Scientist: The target is a PARP catalytic domain-containing protein from Panagrolaimus, possibly just one domain of it. The site spans strands, neighbouring loops and a helical patch, and the binder is a 94-residue minibinder.

Target: MDNGKDFIRGGKRYSRPIGCKRYAIKVDGKYDNNKWLGSNGHDDEWPVAYHGTKENNSHDITKDGFDLSKCTRFAYGKGIYCTPDPETARKYAKEYVFQGKTYHLIFQTRVNPKTMVVVKEAGDDGLGEYWILPEGGHIRPYGVCVYPL

Starting binder: LRKIKNPLNNKNIFPYEDEDDGGPYVGLDQSKSGKYYYLLDTDESKIYAFNVDTDKLELVKKDVYSVTLDEIDGKKALVVIDMDDDVEYIIFKE

Modelled complex:
């Protein structure tokens, strides 16, 4: 994987998920179109962000997407939290044990640039930005990233 | 793409991991026969048909702006809008 170039999606820097096994989520039939998944710089393109969670809800997220009513941590305000930095999302990931090995699982998403709000800038604590979205249709999972520990 | 045992046991994901030279992929749909999985490469805006019998990707369409699913005369189809705003209907291989 080419890892040293600046990638742009939806006008934002895209950090590719390095060091994981990545699986495609089925997205068809969930949204009116796939323009938000673009990579050609069109205005309809949505930025990439990552979501990690300690909750055991990954199956529901791959099926139906995110649901604000199931979110419980709002340190920076109410919303569905994500980050453009995969390593920051991993800090919130649940550890899964499968066949004697431990993994982190995070979701790769596209987020609506018109409604997302940056609620924490990248800072001295070594963590990236935190973004929030107001509801599930504004943050759309399209991949699952599985990191071996 | 490599076929693997699905550690997530999750029918909402495509059961192959991405290859180093492609993707990130999203799963569009599977042919009625089950022989082909249709995938969108979100980095290069290309549609592939993945043949589960040969483990090979077959390029279906490049320069994709938008894709949706349809059914024409009982056959699954892609409705593709390309980067020139041209519309093409592509019937699934079976």
């Amino acid at each position: 994987m080419d890892n040293g170039k600046d990638f742009i999606r939806g006008g934002k820097r895209y950090s590719r998920p390095i060091g994981c096994k990545r699986y495609a989520i089925k997205v068809d039939g969930k949204y009116d179109n796939n323009k938000w998944l673009g990579s050609n710089g069109h205005d309809d393109e949505w930025p990439v962000a990552y979501h990690g969670t300690k909750e055991n809800n990954s199956h529901d997220i791959t099926k139906d997407g995110f649901d604000l009513s199931k979110c419980t941590r709002f340190a920076y305000g109410k919303g569905i939290y994500c980050t453009p930095d995969p390593e920051t999302a991993r800090k919130y990931a649940k550890e899964y044990v499968f066949q004697g090995k431990t993994y982190h699982l995070i979701f790769q998403t596209r987020v609506n640039p018109k409604t997302m709000v940056v609620v924490k800038e990248a800072g001295d604590d070594g963590l990236g930005e935190y973004w929030i979205l107001p509801e599930g249709g504004h943050i759309r999972p399209y991949g699952v990233c599985v990191y071996p520990l | 793409l490599r076929k693997i045992k699905n550690p997530l046991n999750n029918k909402n994901i495509f059961p192959y991991e991405d290859e180093d030279d492609g993707g990130p992929y999203v799963g569009l749909d599977q042919s009625k026969s089950g022989k082909y999985y249709y995938l969108l490469d979100t980095d290069e805006s290309k549609i592939y048909a993945f043949n589960v019998d040969t483990d090979k990707l077959e390029l279906v369409k490049k320069d994709v702006y938008s894709v949706t699913l349809d059914e024409i005369d009982g056959k699954k189809a892609l409705v593709v809008i390309d980067m020139d705003d041209d519309v093409e209907y592509i019937i699934f291989k079976e």

Colleague: Every structure and binding outcome here is a computed prediction, not a measurement. Each round mutates the incumbent, the best binder so far, and is compared with it.

Scientist: Any binding penalty from p.Tyr16Ala?

Colleague: Yes, a large predicted penalty. This strand tyrosine only grazes target Arg22 and Tyr23, yet alanine leaves no reliable pose. Such light contacts don't explain it; perhaps the ring supports the binder's own structure.

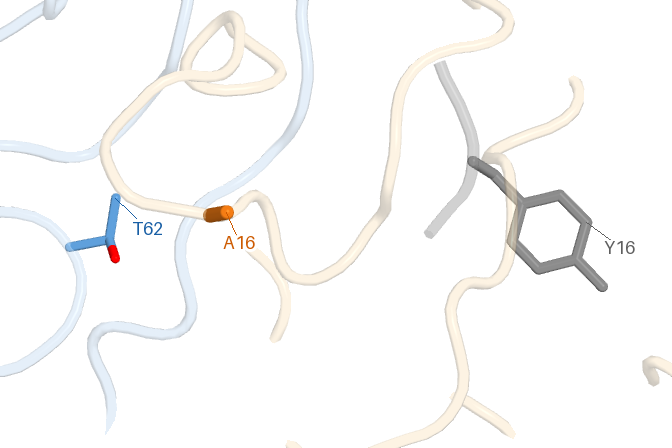
The p.Tyr16Ala variant laid onto the earlier pose with target Thr62, showing the old side chain gray, the new orange and target residues blue. Throughout, dashed lines are the polar contacts of just the one model drawn; a bond that most other predictions lack is treated as absent in the text.

Scientist: Is p.Tyr25Met expected to enhance or reduce affinity?

Colleague: Neither, so the incumbent stays. Both residues hydrogen-bond to target Arg22 through the strand's backbone, which may explain the tolerance.

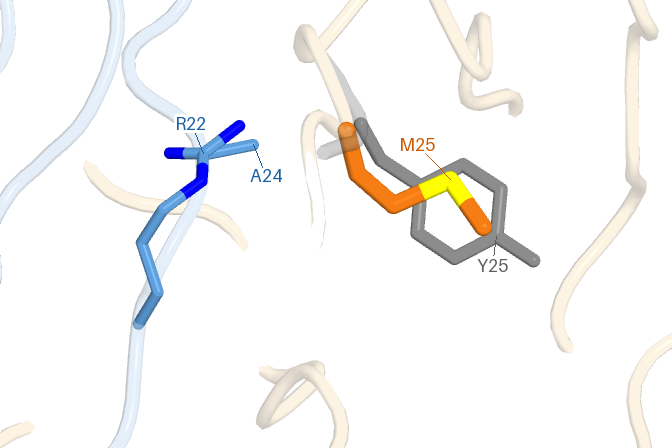
Close-up of p.Tyr25Met with target Arg22 and Ala24.

Scientist: How does predicted affinity change with p.Ile13Phe?

Colleague: It falls sharply. The loop isoleucine nestles against target Tyr23, Thr62 and Val144, whereas phenylalanine gives no dependable pose. The ring is probably too bulky there.

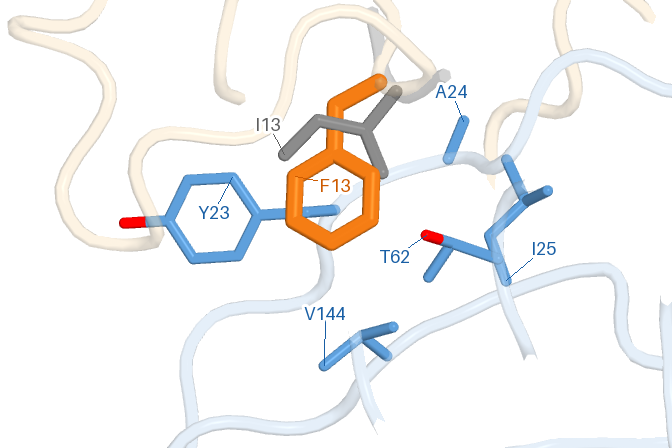
Close-up of p.Ile13Phe with target Tyr23, Thr62 and Val144.

Scientist: Up, down or flat: what does p.Asp18Thr/p.Pro24Asp do to binding?

Colleague: Up, in the prediction, making this the incumbent. Strand position 18 gives up its salt bridge to target Arg22 but keeps their backbone pairing. In the loop, proline merely rested on that arginine; Asp24 forms salt bridges with target Arg9 and Arg22, hydrogen-bonds to Tyr142 and touches Tyr14. An acid suits that basic patch, though neither mutation can be credited alone.

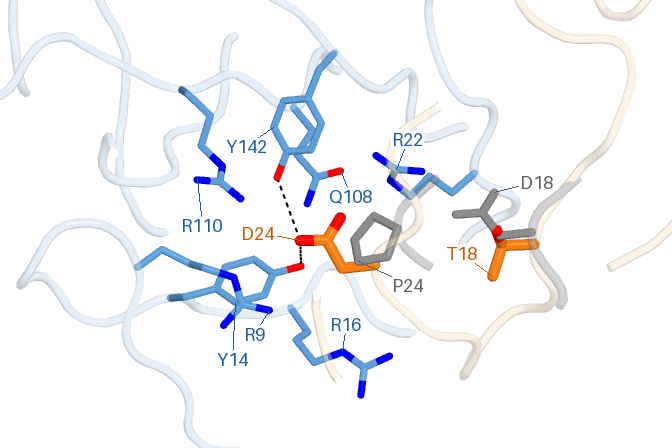
Close-up of p.Asp18Thr/p.Pro24Asp with target Arg9, Tyr14, Arg22 and Tyr142.

Scientist: Does p.Asp20Ala carry a binding penalty?

Colleague: Yes, one is predicted. The loop aspartate makes a backbone hydrogen bond with target Gly19, while alanine holds no lasting contact. Aspartate may favor the loop shape that bond needs.

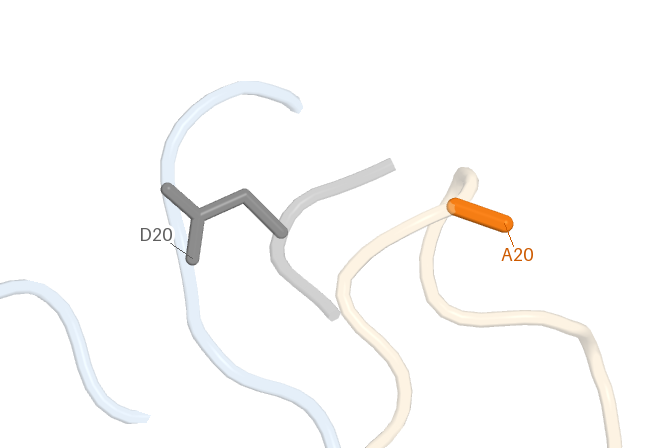
The p.Asp20Ala site, with the old binder laid onto the new pose and no target residue close enough to draw.

Scientist: Should p.Leu40Phe enhance or reduce affinity?

Colleague: It is expected to reduce it. The strand leucine just brushes target Leu37, and phenylalanine finds no stable contact. Binder Phe14 also slips off target Ile25, so the effect may be indirect.

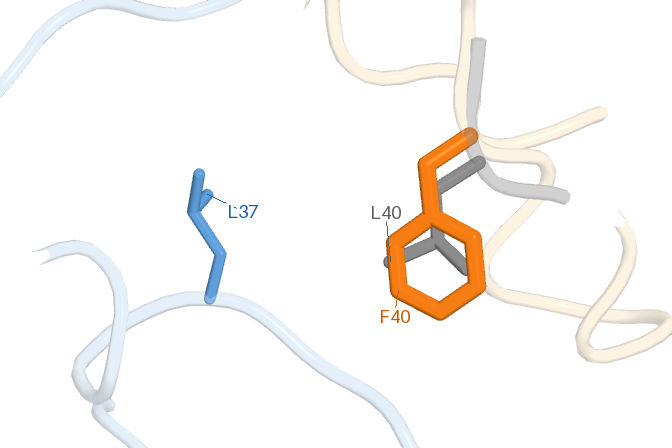
Close-up of p.Leu40Phe with target Leu37.

Scientist: Describe the change in predicted affinity from p.Asn10Trp.

Colleague: It drops steeply. The loop asparagine lies against target His59 and hydrogen-bonds to Thr62, both helical residues. With tryptophan, no convincing pose emerges, suggesting a need for a small polar side chain.

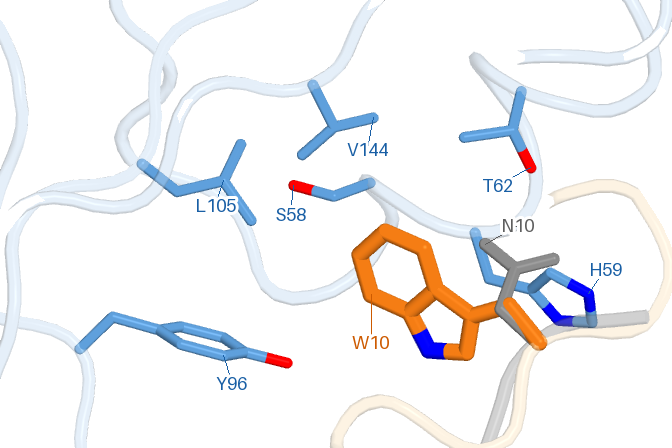
Close-up of p.Asn10Trp with target His59 and Thr62.

Scientist: Is binding up, down or flat with p.Asn9Thr?

Colleague: Down, as modelled. Asn9 hydrogen-bonds through its backbone to target His59, and threonine keeps no regular contact. Branching close to the backbone may reshape this loop.

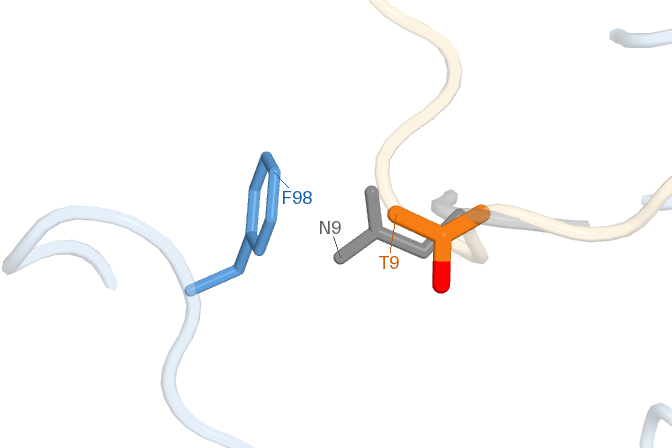
Close-up of p.Asn9Thr with target Phe98.

Scientist: Any cost to binding from p.Asp20Thr?

Colleague: Yes, a predicted cost. Threonine leans on target Pro17 instead of bonding to Gly19, and binder Asp24 loses its salt bridge to target Arg9. As with alanine, the loop seems to sit differently.

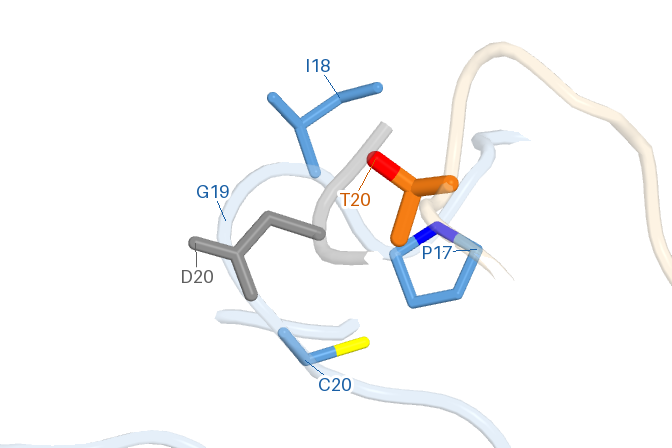
The p.Asp20Thr site with target Pro17 through Cys20, the old binder laid onto the new pose.

Scientist: Is p.Gly23Pro expected to be enhancing or reducing?

Colleague: Enhancing, and it joins the incumbent. Glycine hardly reaches target Arg16, while proline makes a backbone hydrogen bond to target Arg22. Binder Glu19 and Asp20 also gain backbone bonds, to target Arg22 and Cys20 respectively. Proline plausibly stiffens the loop in a useful shape.

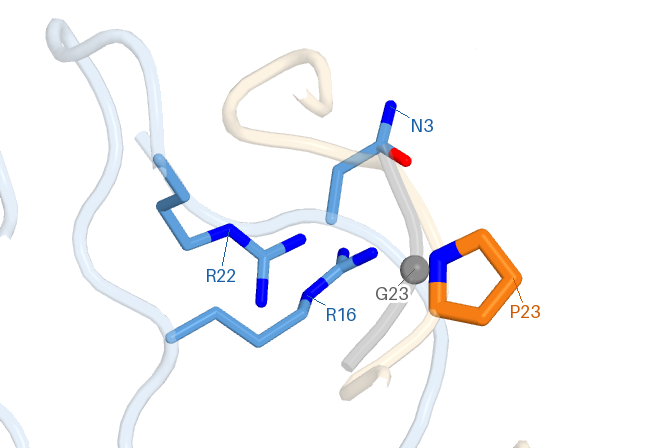
Close-up of p.Gly23Pro with target Arg16 and Arg22.

Scientist: What happens to predicted affinity with p.Asn10Val/p.Asp20Ile?

Colleague: It falls a long way. Valine cannot make asparagine's hydrogen bond to target Thr62. Isoleucine only skims the target, losing aspartate's bonds to target Gly19, Cys20 and Arg22. Both swap polar groups for hydrocarbon, but their separate effects are unknown.

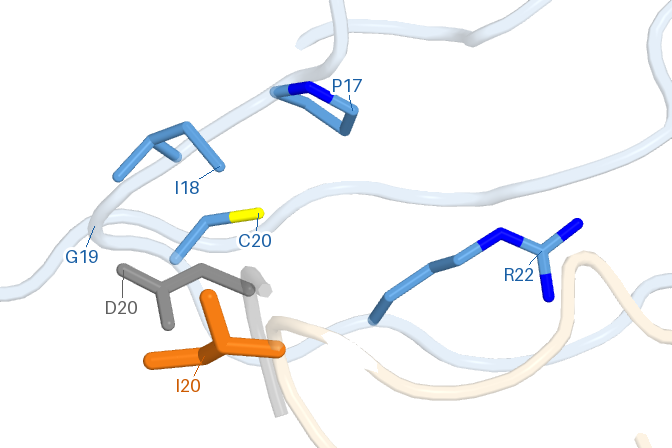
Close-up of p.Asp20Ile with target Ile18, Gly19, Cys20 and Arg22.

Scientist: Up, down or flat for p.Tyr16Gly?

Colleague: Predicted binding goes down. Tyr16 by now packs against target Ala24; glycine only grazes target Arg22 and Tyr23, and binder Phe14 loses packing too. Together with the alanine result, this suggests the ring braces the region.

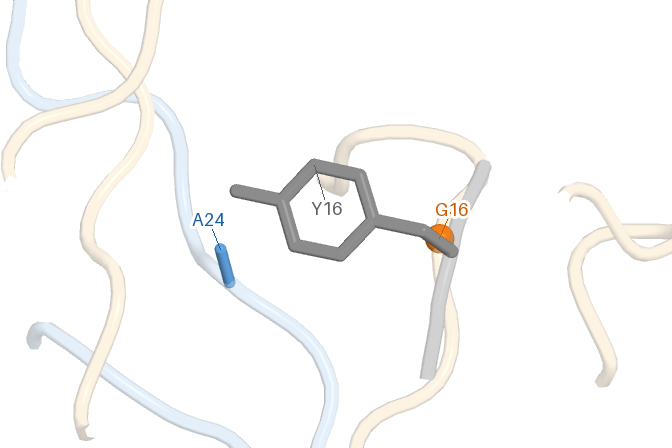
Close-up of p.Tyr16Gly with target Ala24.

Scientist: Any binding penalty from p.Val67Tyr?

Colleague: None; it's a predicted bonus, and becomes the incumbent. This strand position keeps its backbone hydrogen bond to target Asn34, and the larger ring adds packing against it. Binder Asp21 and Asp43 also gain salt bridges to target Arg16, so the benefit may not be wholly local.

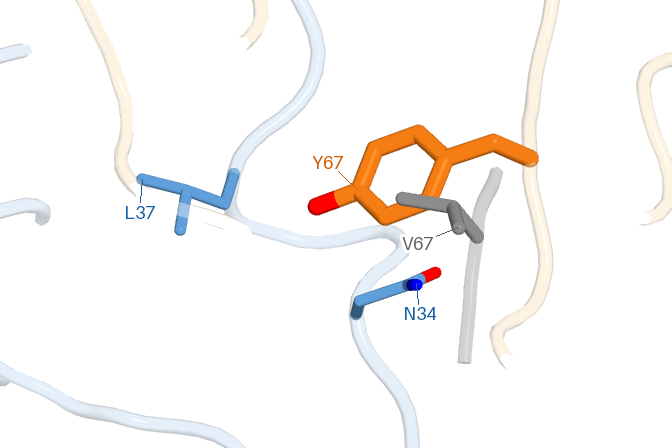
Close-up of p.Val67Tyr with target Asn34 and Leu37.

Scientist: Would p.Asp43Gln enhance or reduce affinity?

Colleague: A reduction is expected. Glutamine still touches target Phe7 but forfeits the loop aspartate's salt bridges to target Arg9 and Arg16. The negative charge appears to matter.

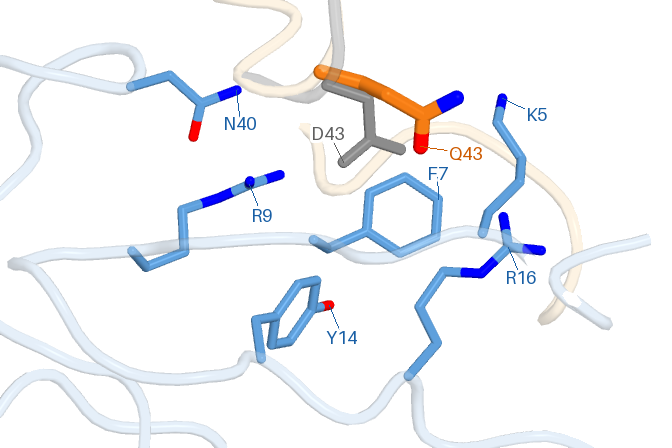
Close-up of p.Asp43Gln with target Phe7, Arg9 and Arg16.

Scientist: How does predicted affinity respond to p.Thr18Ala?

Colleague: It falls heavily. Backbone pairing with target Arg22 survives, but threonine's packing on it goes, as do salt bridges from binder Asp21 and Asp24. Threonine favors strands more than alanine does, so it may steady the adjoining loop.

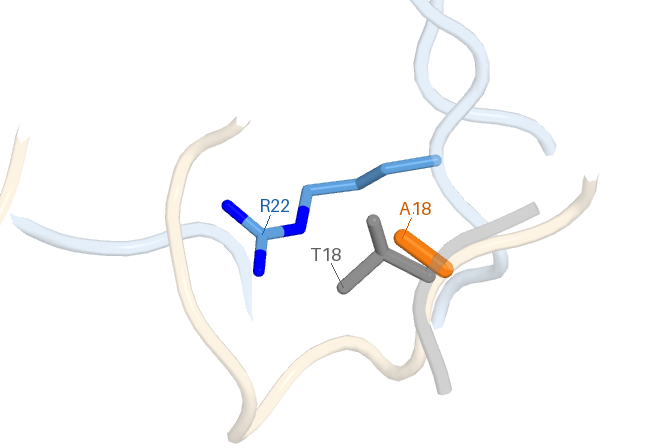
Close-up of p.Thr18Ala with target Arg22.

Scientist: And p.Leu69Lys: up, down or flat?

Colleague: Down, by prediction. Like the strand leucine, lysine packs against target Asp28, and it adds a salt bridge. The local contacts don't account for the decline.

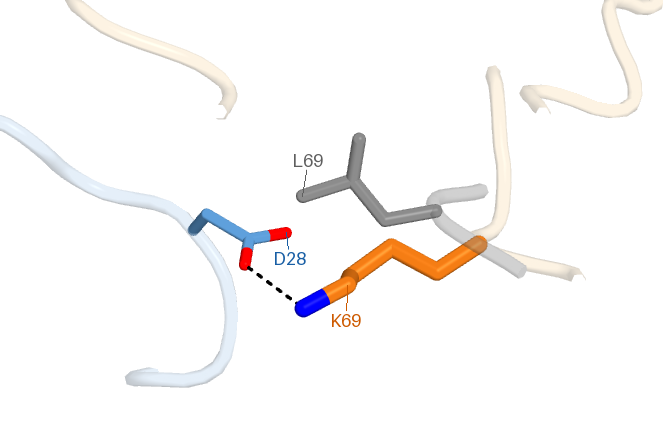
The p.Leu69Lys site with target Asp28, the old binder laid onto the new pose.

Scientist: Is there a binding penalty from p.Phe14Leu?

Colleague: Yes, a large one is predicted. Leucine keeps this loop's backbone pairing with target Ala24 and its packing on Ala24 and Lys26, but misses target Ile25. Binder Asp21 loses contacts as well. The broader ring probably anchors the segment better.

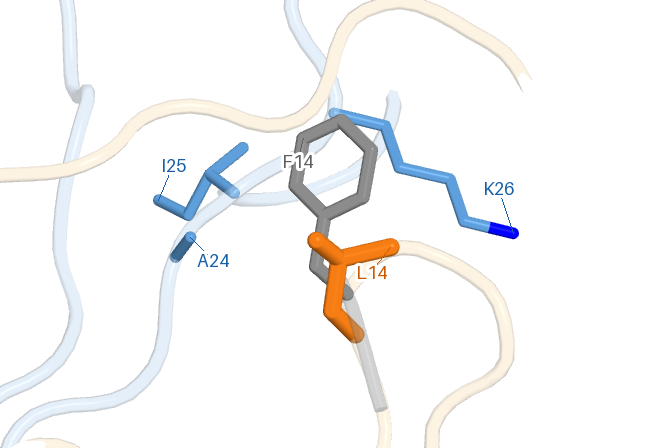
Close-up of p.Phe14Leu with target Ala24, Ile25 and Lys26.

Scientist: Which design comes out best overall?

Colleague: The one carrying p.Asp18Thr/p.Gly23Pro/p.Pro24Asp/p.Val67Tyr. It is predicted to bind far better than the start, with a confidently modelled interface.

Final binder: LRKIKNPLNNKNIFPYETEDDGPDYVGLDQSKSGKYYYLLDTDESKIYAFNVDTDKLELVKKDVYSYTLDEIDGKKALVVIDMDDDVEYIIFKE

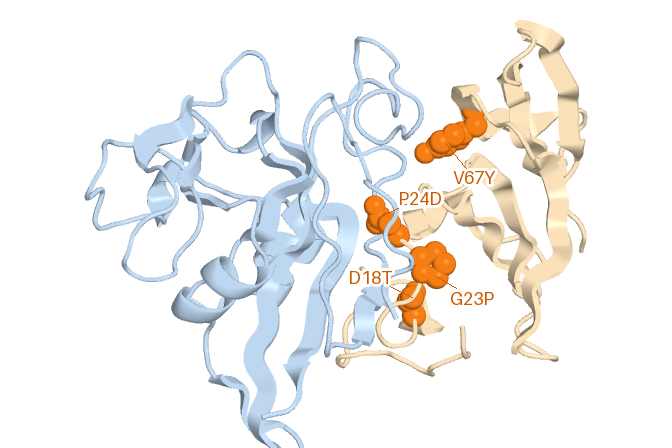
The final complex, with the target pale blue, the binder pale orange and side chains that differ from the start as orange spheres.

Scientist: What does this target want from a binder?

Colleague: The predictions favor backbone pairing with target Arg22, Ala24 and Lys26, supported by binder Thr18, the rings of Phe14 and Tyr16, and a snug Ile13. They favor acids at binder positions 21, 24 and 43, facing target Arg9 and Arg16. In the binder's loops they prefer asparagine at 9 and 10, beside target His59 and Thr62, aspartate at 20 and proline at 23. Tyrosine at 67 suits target Asn34, while position 25 tolerates methionine.

They argue against extra bulk at binder positions 10, 13 and 40, trimming 14, 16 or 18, and removing the charge at 20 or 43. As lysine at 69 shows, an added salt bridge alone doesn't guarantee better predicted binding.